Target, a dual specificity protein phosphatase family protein from the Terrabacteria group: MNAVRPWLYIGKYSETLDLIGLQHIGIQAILHLVERVTHPNITVLYLPIEDGVPLAHDLLQQGIDFIKLAYQQQRCLLVACGAGISRSATFAIIALKEIEQCSLWDAYTQVKQQHLDTVPHMALWESLCTHYNEPIPYIKLIRYARIQSSMHKEHP

Starting binder, a nanobody of 124 residues: EVQLVESGGGLVRAGGSLRLSCAASLRGFSLSTLAMGWFRQDPGKEREFVAAISGSGSSTSYPDSVKGRFTISKDNARNAVYLQMNNLKPEDTAVYYCAVGAGYLDTVDAAFYWGQGTQVTVSS

The predicted pose of the binder on its target:
């Protein structure tokens, strides 16, 4: 799993099963986007987010509230889906947007820089653009991702 | 910051009713979006889920042991959540805690903030 911030991690479903690994990093809250996994002393929320489908407002708001509560209590947060690519990256972008009060584009680029596997599905991205009233065409993400992949390969 | 203060506990005879209140101070949050709930605890035992209400207020949840007897509600204008407890039984005797979380608040693992509790005692 990758640190986007000292207080925010992106991970895979398999990493949510490893209590020793979670404790070593200091994860104290998990937003589960595939399947709920519970552990002692870790606060959890499961959101039934479907990849490739517009993000329902109620689920988005529940995720925002969970992120803000975890941050306020200084609980290191893991956002996890199956592969750590689309749904979890989407909520990591939301986390930066909400906590750091930056533009949606800045939140995306910072998550992408710290977690190169970041590829939010178009339906999820467009849902964020609508929610925050920041229209950003998906082609801009595709172009940025190609630039980042090229720069990473050229700077070993 | 979130602060929760419970009130309305006391002594009541079996078959009676009580209404618990939880006054919430939700700096940085809106009560209209947060999940709220009630839990209870016997001495030496873990806290037990009693009632939850969604942020919107449109969805409520109860365990079978209290379903049909207890009702949770929210008053967003007063920043308060309530638990109406009817047809009380001696086994309902416990300290009752208000809790806050996001989404679903049907386990202790989902709570971020807790009140200090209010005692409910049901005599036979």
């Amino acid at each position: 799993m990758n640190a986007v911030r000292p207080w925010l991690y992106i991970g895979k479903y398999s990493e949510t099963l490893d209590l020793i690994g979670l404790q070593h990093i200091g994860i104290q809250a998990i937003l589960h986007l595939v399947e709920r996994v519970t552990h002692p002393n870790i606060t959890v929320l499961y959101l039934p987010i479907e990849d490739g489908v517009p993000l329902a407002h109620d689920l988005l708001q529940q995720g925002i509230d969970f992120i803000k509560l975890a941050y306020q209590q200084q609980r290191c947060l893991l956002v996890a889906c199956g592969a750590g690519i689309s749904r979890s990256a989407t909520f990591a972008i939301i986390a930066l947007k909400e906590i750091e009060q930056c533009s949606l584009w800045d939140a995306y680029t910072q998550v992408k820089q710290q977690h190169l596997d970041t590829v939010p599905h178009m339906a999820l991205w467009e849902s964020l653009c609508t929610h925050y009233n920041e229209p950003i065409p998906y082609i801009k993400l595709i172009r940025y991702a190609r630039i980042q992949s090229s720069m990473h390969k050229e700077h070993p | 910051e979130v602060q929760l203060v419970e009130s309305g506990g006391g002594l009541v005879r079996a078959g009676g009713s009580l209404r618990l209140s939880c006054a919430a101070s939700l700096r940085g949050f809106s009560l209209s979006t947060l999940a709220m709930g009630w839990f209870r605890q016997d001495p030496g035992k873990e806290r037990e889920f009693v009632a939850a209400i969604s942020g919107s207020g449109s969805s409520t949840s109860y365990p079978d042991s209290v379903k049909g007897r207890f009702t949770i509600s929210k008053d967003n204008a007063r920043n308060a959540v309530y638990l109406q407890m009817n047809n009380l039984k001696p086994e309902d005797t416990a300290v009752y805690y208000c809790a806050v979380g996001a989404g679903y608040l049907d386990t202790v693992d989902a709570a971020f903030y807790w009140g200090q509790g209010t005692q409910v005692t049901v005599s036979s």

The site comprised a helical stretch of the target from Gln61 to Gln73, a strand from Thr43 to Leu45, and nearby loops bearing Arg36, Asn41 and Arg75. All structures and binding outcomes described here were predicted by a model, not measured. Residues are numbered sequentially along each chain, not by an antibody scheme.

At the start, in the binder's CDR1 loop, Phe29 lay against the target's Lys68, Leu69 and Gln72, while Thr33 and Leu34 met its Asp65. In CDR3, Ala102 touched the target's Asp65 and Phe66, Phe112 sat between helix and strand, and Tyr113 rested on the target's Leu69 and Gln73 and hydrogen-bonded to its Gln72. Each trial edited the running best, initially this design.

## Trial 1: Tyr104Lys

With Tyr104Lys in CDR3, the binder was predicted to bind much less avidly, and the edit was dropped. The tyrosine had only grazed the target's Arg36 and Leu45, and the lysine grazed Leu45 and Gln62. Elsewhere, the binder's Thr33 lost its hydrogen bond to the target's Asp65. A positive charge may have been unwelcome near the arginine, and even a lightly touching ring may have helped position the loop.

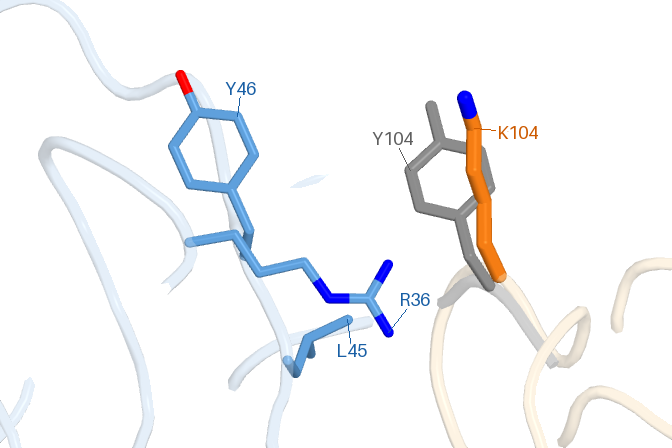
Tyr104Lys near the target's Arg36, Leu45 and Tyr46, with the old side chain gray, the new one orange and target residues blue. Each close-up shows one of several predicted models, with close polar atoms joined by dashes; the description keeps to bonds found in a majority of the models.

## Trial 2: Asp109His and Phe112Asn

Asp109His with Phe112Asn, both in CDR3, gave a probably worse binder in the model, and neither was kept. Asp109 had only skimmed the target, whereas histidine packed along its Asn41 to Thr43 and hydrogen-bonded to the backbones of its Gln28 and Asn41. Asn112 hydrogen-bonded to the target's Gln73 but gave up the phenylalanine's packing on Thr43, Phe66, Ala70 and Arg75. The new polar contacts perhaps could not repay that loss, though the edits were not separated.

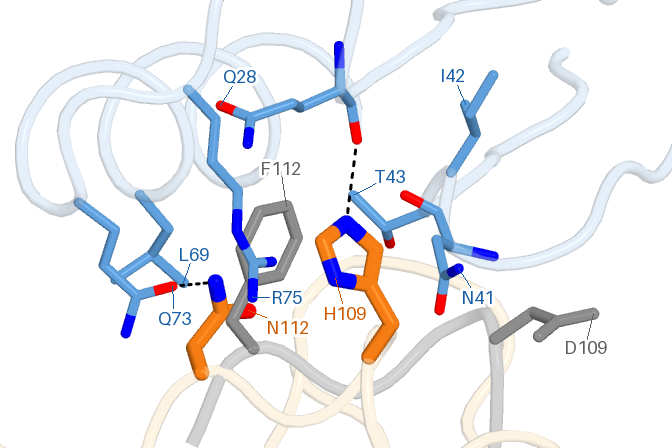
Asp109His and Phe112Asn with the target's Gln28, Asn41, Thr43, Leu69, Gln73 and Arg75.

## Trial 3: Phe112Thr

When Phe112Thr was introduced, the predicted complex was far weaker, so the starting design stood. The ring had lain against the target's Phe66, Leu69 and Ala70, flanked by Thr43, Gln73 and Arg75. With threonine, the model could not place the binder reliably. A short, partly polar side chain presumably left this hydrophobic patch uncovered.

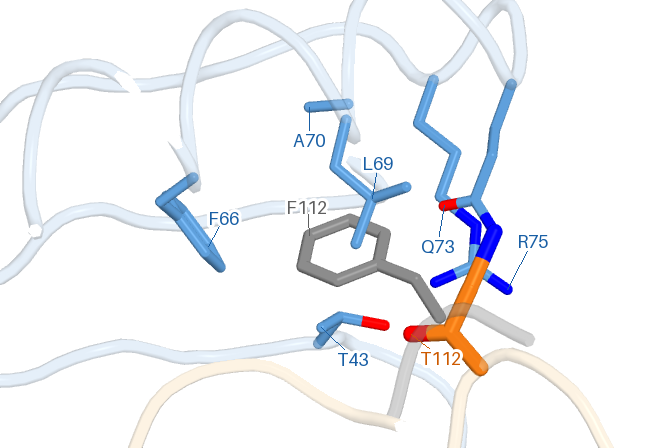
Phe112Thr with the target's Thr43, Phe66, Leu69, Ala70, Gln73 and Arg75.

## Trial 4: Ala35Ser and Ala102Val

Binding was evaluated for Ala35Ser, at the end of CDR1, with Ala102Val in CDR3, and the pair helped predicted binding, becoming the running best. Neither residue at position 35 made a lasting contact. Val102 kept the alanine's contacts with the target's Asp65 and Phe66 and also reached its Leu45 and Gln62. Hydrogen bonds appeared from the binder's Asp109 to the target's Asn41 backbone, and from the binder's Ala111 backbone to the target's Arg75. Fuller hydrophobic packing was a plausible cause, but an indirect contribution from the serine could not be excluded.

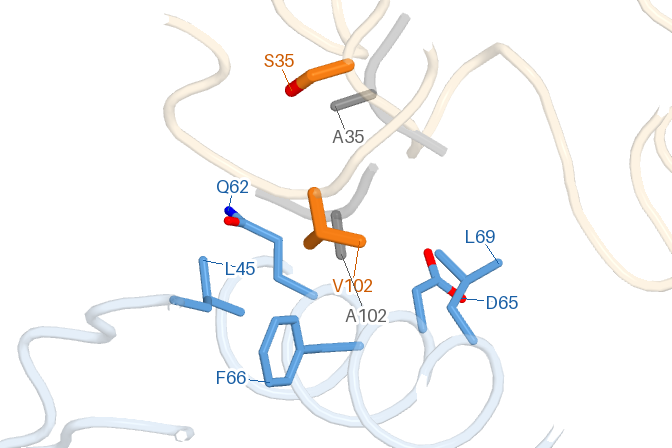
Ala102Val and Ala35Ser with the target's Leu45, Gln62, Asp65, Phe66 and Leu69.

## Trial 5: Phe112Leu

The binder was next modified by Phe112Leu, and its predicted affinity fell steeply. No dependable binding arrangement emerged, and phenylalanine stayed. Leucine preserved the hydrophobic character, which suggested that the patch around the target's Phe66 and Leu69 also needed the reach or flat face of a ring.

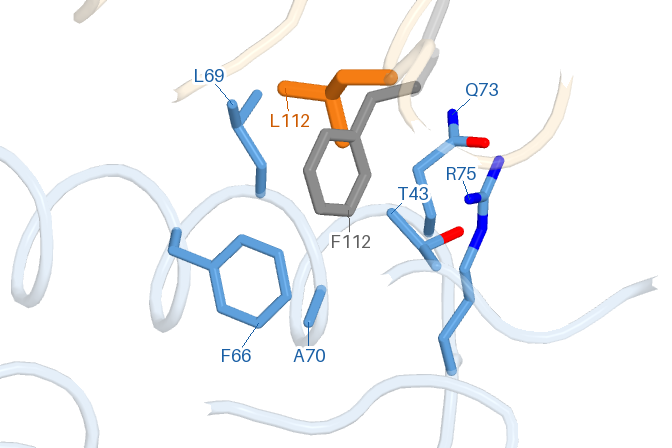
Phe112Leu, laid onto the earlier design's pose, with the target's Thr43, Phe66, Leu69, Ala70 and Arg75.

## Trial 6: Val102Pro and Phe112Lys

In this model, Val102Pro with Phe112Lys appeared to leave the binder much worse at binding, and both were discarded. Each original residue had packed on the target's Phe66, and without them the binder's position became uncertain. Proline restricts the backbone, while lysine would bring a positive charge to a hydrophobic patch beside the target's Arg75. Either could have been responsible.

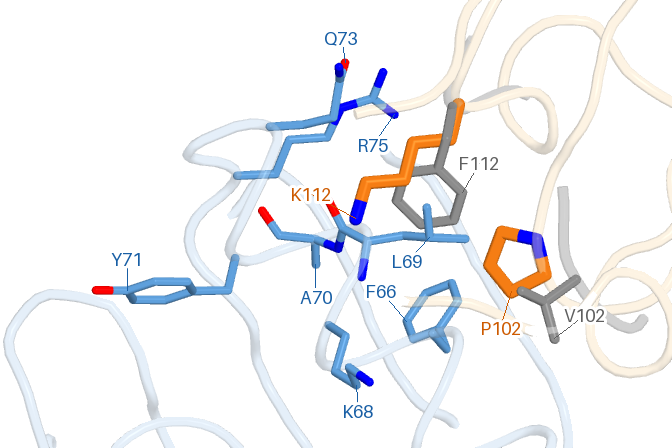
Phe112Lys and Val102Pro, laid onto the earlier design's pose, with the target's Phe66, Leu69, Ala70, Gln73 and Arg75.

## Trial 7: Gly28Asp and Gly103Ile

With Gly28Asp in CDR1 and Gly103Ile in CDR3, the binder was expected to bind far less avidly, and the pair was set aside. Gly28 had brushed the target's Lys68, and Gly103 its Leu45 and Gln62. The variant had no convincing docked structure. Glycine permits close approaches and unusual backbone angles, so an added side chain at either position may have disturbed a loop.

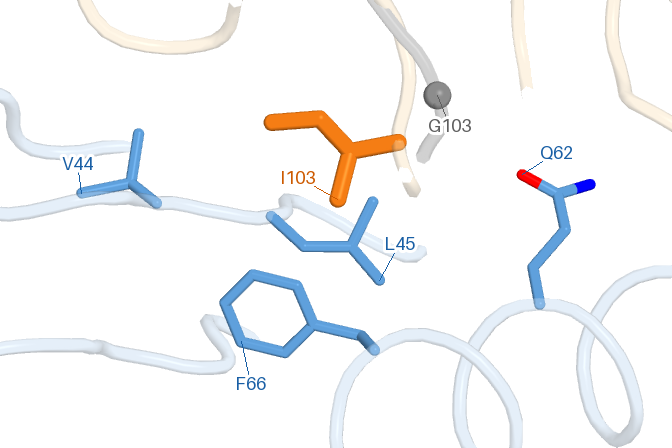
Gly103Ile with the target's Val44, Leu45, Gln62 and Phe66.

## Trial 8: Val102Ser and Asp109Ser

Val102Ser with Asp109Ser made a probably much worse binder by prediction, leaving the running best unchanged. Ser102 still touched the target's Phe66 but lost the valine's contacts with Leu45, Gln62 and Asp65. Ser109 packed on the target's Asn41 and bonded through its own backbone to Thr43 and Arg75, but lacked the aspartate's hydrogen bond to the Asn41 backbone. Both shorter side chains gave something up, so neither could be singled out.

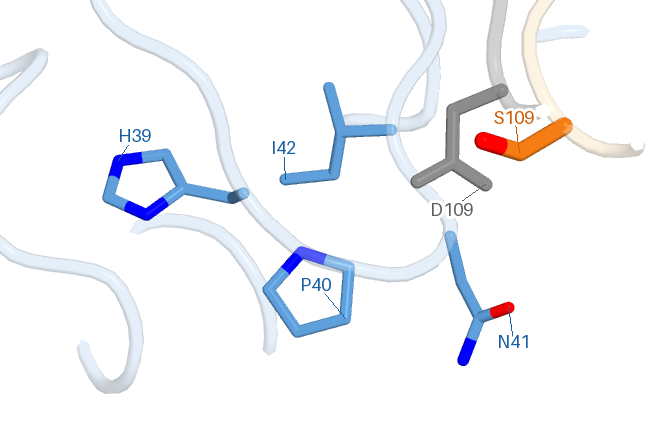
Asp109Ser with the target's His39, Pro40, Asn41 and Ile42.

## Trial 9: Leu34Phe and Val102Ala

When Leu34Phe in CDR1 and Val102Ala were introduced, the modelled complex was much weaker, and neither was retained. Leu34 had packed on the target's Asp65, as had Val102, and the variant could not be docked with confidence. Alanine at 102 had been compatible with docking in the starting design, which cast some suspicion on crowding by the new ring, without isolating it.

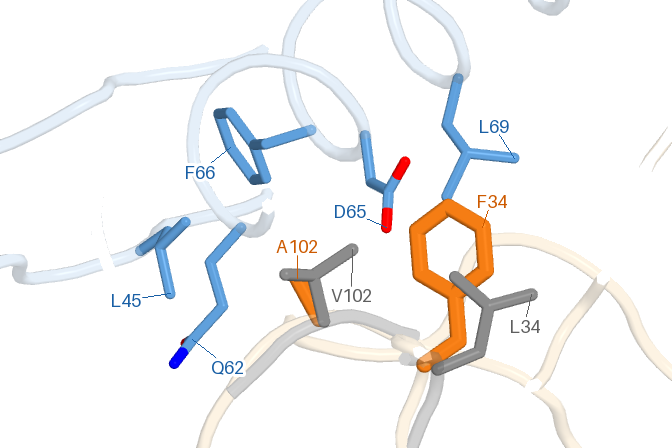
Val102Ala and Leu34Phe, laid onto the earlier design's pose, with the target's Leu45, Gln62, Asp65, Phe66 and Leu69.

## Trial 10: Thr33Leu

Thr33Leu, in CDR1, hurt predicted binding badly and was rejected. Threonine had packed on the target's Gln61 and hydrogen-bonded to its Asp65, whereas leucine left the binder without a clear placement. Leucine is bulkier and has no hydroxyl to offer a carboxylate, so this spot seemed to suit a compact hydrogen-bond donor.

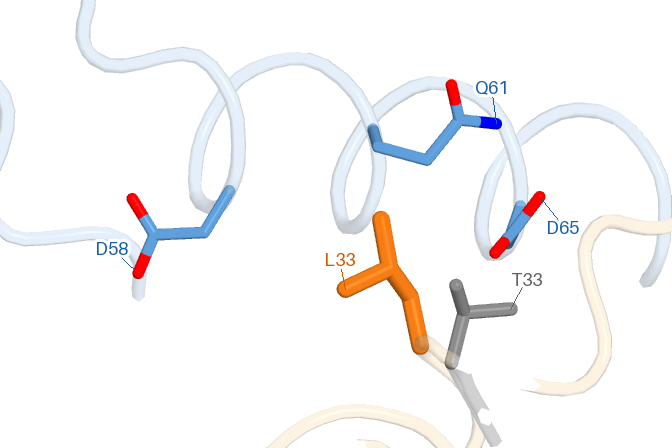
Thr33Leu with the target's Asp58, Gln61 and Asp65.

## Trial 11: Gly28Arg

Through Gly28Arg, the binder's computed affinity fell sharply, and glycine remained. The arginine made no stable contact where glycine had brushed the target's Lys68. In CDR3, the binder's Ala111 also lost its backbone hydrogen bond to the target's Arg75. These small changes did not readily explain so large a drop, though an altered loop shape might have contributed.

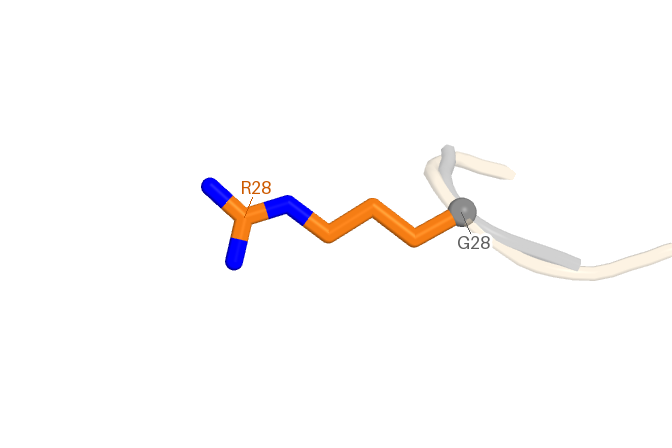
Gly28Arg, with no target residue close enough to be drawn.

## Trial 12: Leu34Tyr and Thr107Ser

In this model, Leu34Tyr with Thr107Ser appeared to leave the binder far worse at binding, and neither was carried forward. Leu34 had rested on the target's Asp65, while Thr107 in CDR3 had only grazed its Arg36. No trustworthy complex was found. As in trial 9, an aromatic ring at 34 may have been too bulky, but again it came with another edit.

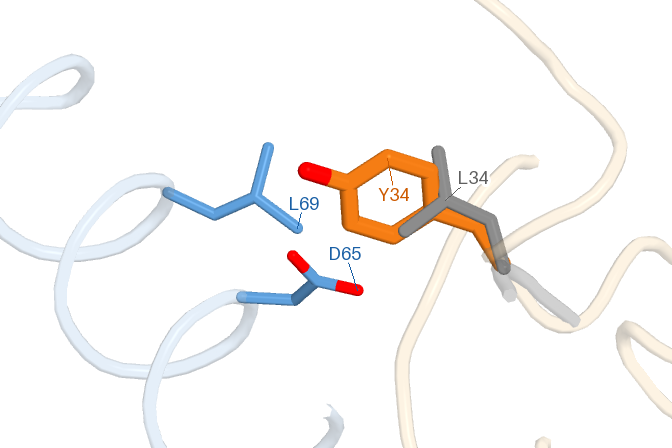
Leu34Tyr, laid onto the earlier design's pose, with the target's Asp65 and Leu69.

## Trial 13: Ala110Asn

With Ala110Asn in CDR3, the binder was predicted to bind more avidly, and this became the running best. Alanine had only skimmed the target's Thr43, whereas asparagine hydrogen-bonded to the backbone of its Val44. An exposed strand edge offers unpaired backbone groups, and a short amide side chain was likely well suited to meet them.

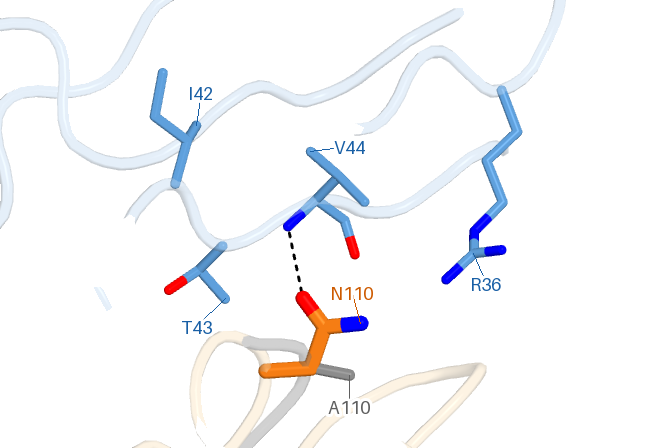
Ala110Asn with the target's Arg36, Ile42, Thr43 and Val44.

## Trial 14: Asn110Pro

Asn110Pro yielded a probably much worse binder in the model, so asparagine was kept. Proline only brushed the target's Thr43 and Val44, without the hydrogen bond. The binder's Phe112 gained a backbone bond to the target's Gln73, but its Phe29, Tyr104 and Asp109 lost contacts with the target's Asp65, Arg36 and Asn41, respectively. The rigid residue may have shifted the loop as well as removing the amide.

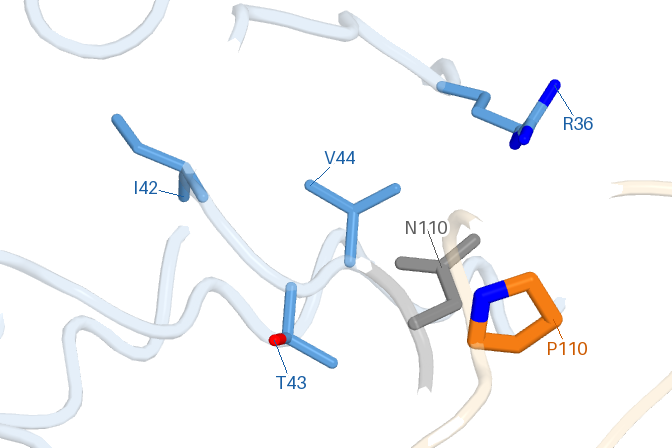
Asn110Pro with the target's Arg36, Ile42, Thr43 and Val44.

## Trial 15: Asn110Leu

When Asn110Leu was introduced, the predicted complex was far weaker, and the edit was abandoned. The model no longer settled on a binding arrangement. Leucine resembles asparagine in size but cannot hydrogen-bond through its side chain to the target's Val44 backbone, suggesting that polarity, more than bulk, had made asparagine useful.

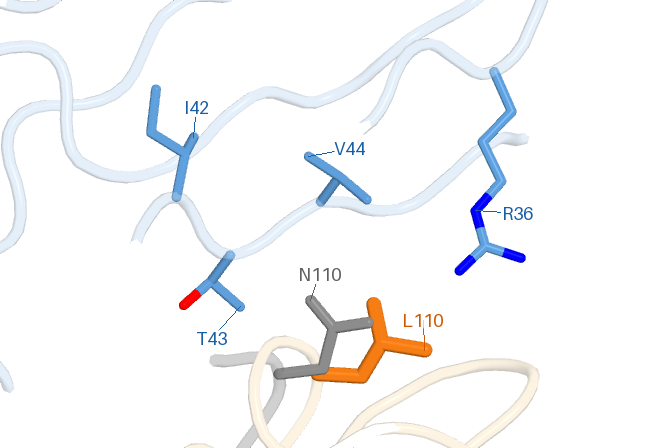
Asn110Leu with the target's Arg36, Ile42, Thr43 and Val44.

## Trial 16: Thr33Asn and Gly103Arg

Binding was evaluated for Thr33Asn with Gly103Arg, which greatly hurt predicted binding and were not kept. The variant's placement was unreliable. Asparagine can donate a hydrogen bond, but perhaps not with the geometry that threonine offered the target's Asp65. Arginine may equally have lacked room where glycine had approached the target's Leu45 and Gln62.

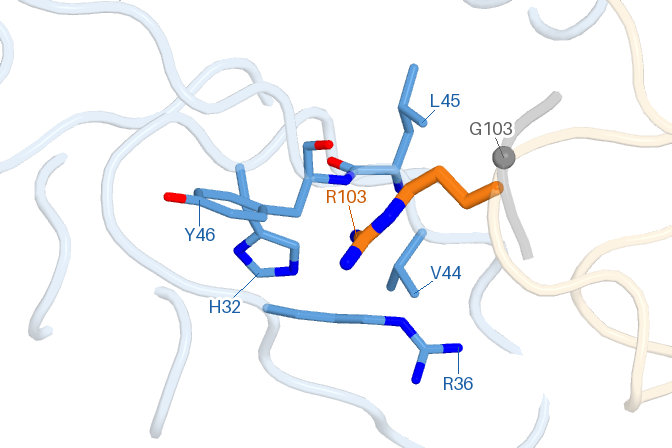
Gly103Arg, laid onto the earlier design's pose, with the target's His32, Arg36, Val44, Leu45 and Tyr46.

## Trial 17: Leu31Phe

The binder was modified by Leu31Phe in CDR1, and its predicted affinity rose, making this the running best. Neither side chain touched the target consistently, so contacts did not explain the gain. The ring might have steadied the loop from within.

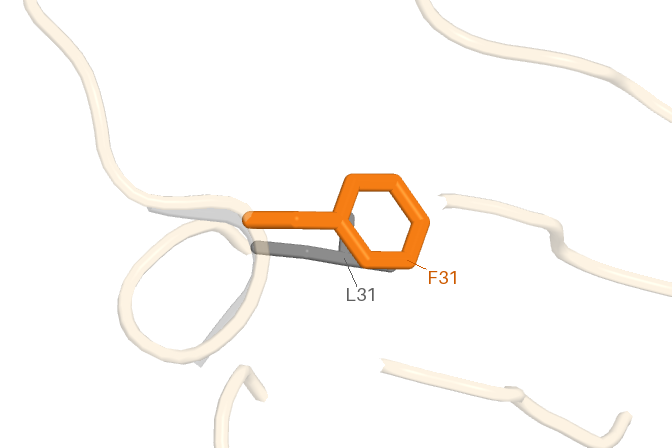
Leu31Phe, with no target residue near enough to be shown.

## The resulting design

The overall best carried Leu31Phe, Ala35Ser, Ala102Val and Ala110Asn. It was predicted to bind far better than the starting design, with a confidently modelled interface.

Final sequence: EVQLVESGGGLVRAGGSLRLSCAASLRGFSFSTLSMGWFRQDPGKEREFVAAISGSGSSTSYPDSVKGRFTISKDNARNAVYLQMNNLKPEDTAVYYCAVGVGYLDTVDNAFYWGQGTQVTVSS

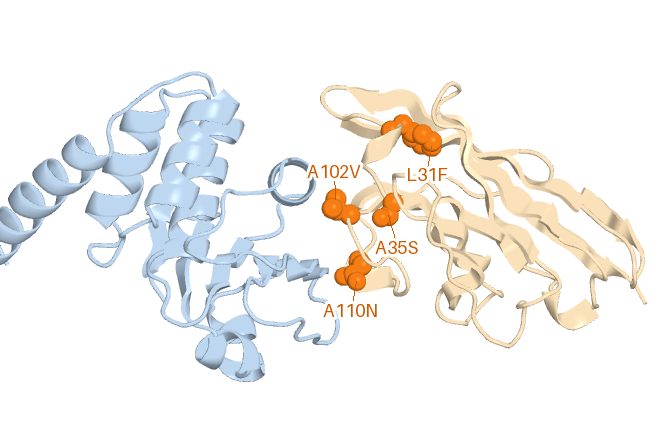
The whole final complex, with the target pale blue, the binder pale orange and side chains that differ from the start as orange spheres.

## What this target wants

The predictions favored a hydrophobic center around the target's Phe66, covered by an aromatic ring at binder position 112 and a compact nonpolar side chain such as valine at 102. Along the helix, the binder's Phe29 and Tyr113 covered the target's Leu69, while Thr33 and Leu34 met its Asp65, with threonine supplying a hydrogen bond.

Along the strand and adjoining loop, the predictions favored short polar side chains that reach the target's backbone: Asn110 to the target's Val44, and Asp109 to its Asn41. In the final model, the target's Arg36 also packed against the binder's Tyr104 and formed a salt bridge with its Asp106. Phenylalanine was preferred to leucine at binder position 31, for reasons that remained unclear.

The predictions argued against replacing the binder's Phe112, and against leucine at 33, proline or leucine at 110, lysine at 104 and arginine at 28. Aromatic rings at 34, large side chains at 103 and serine or proline at 102 also looked unfavorable, though they were tried only alongside other edits.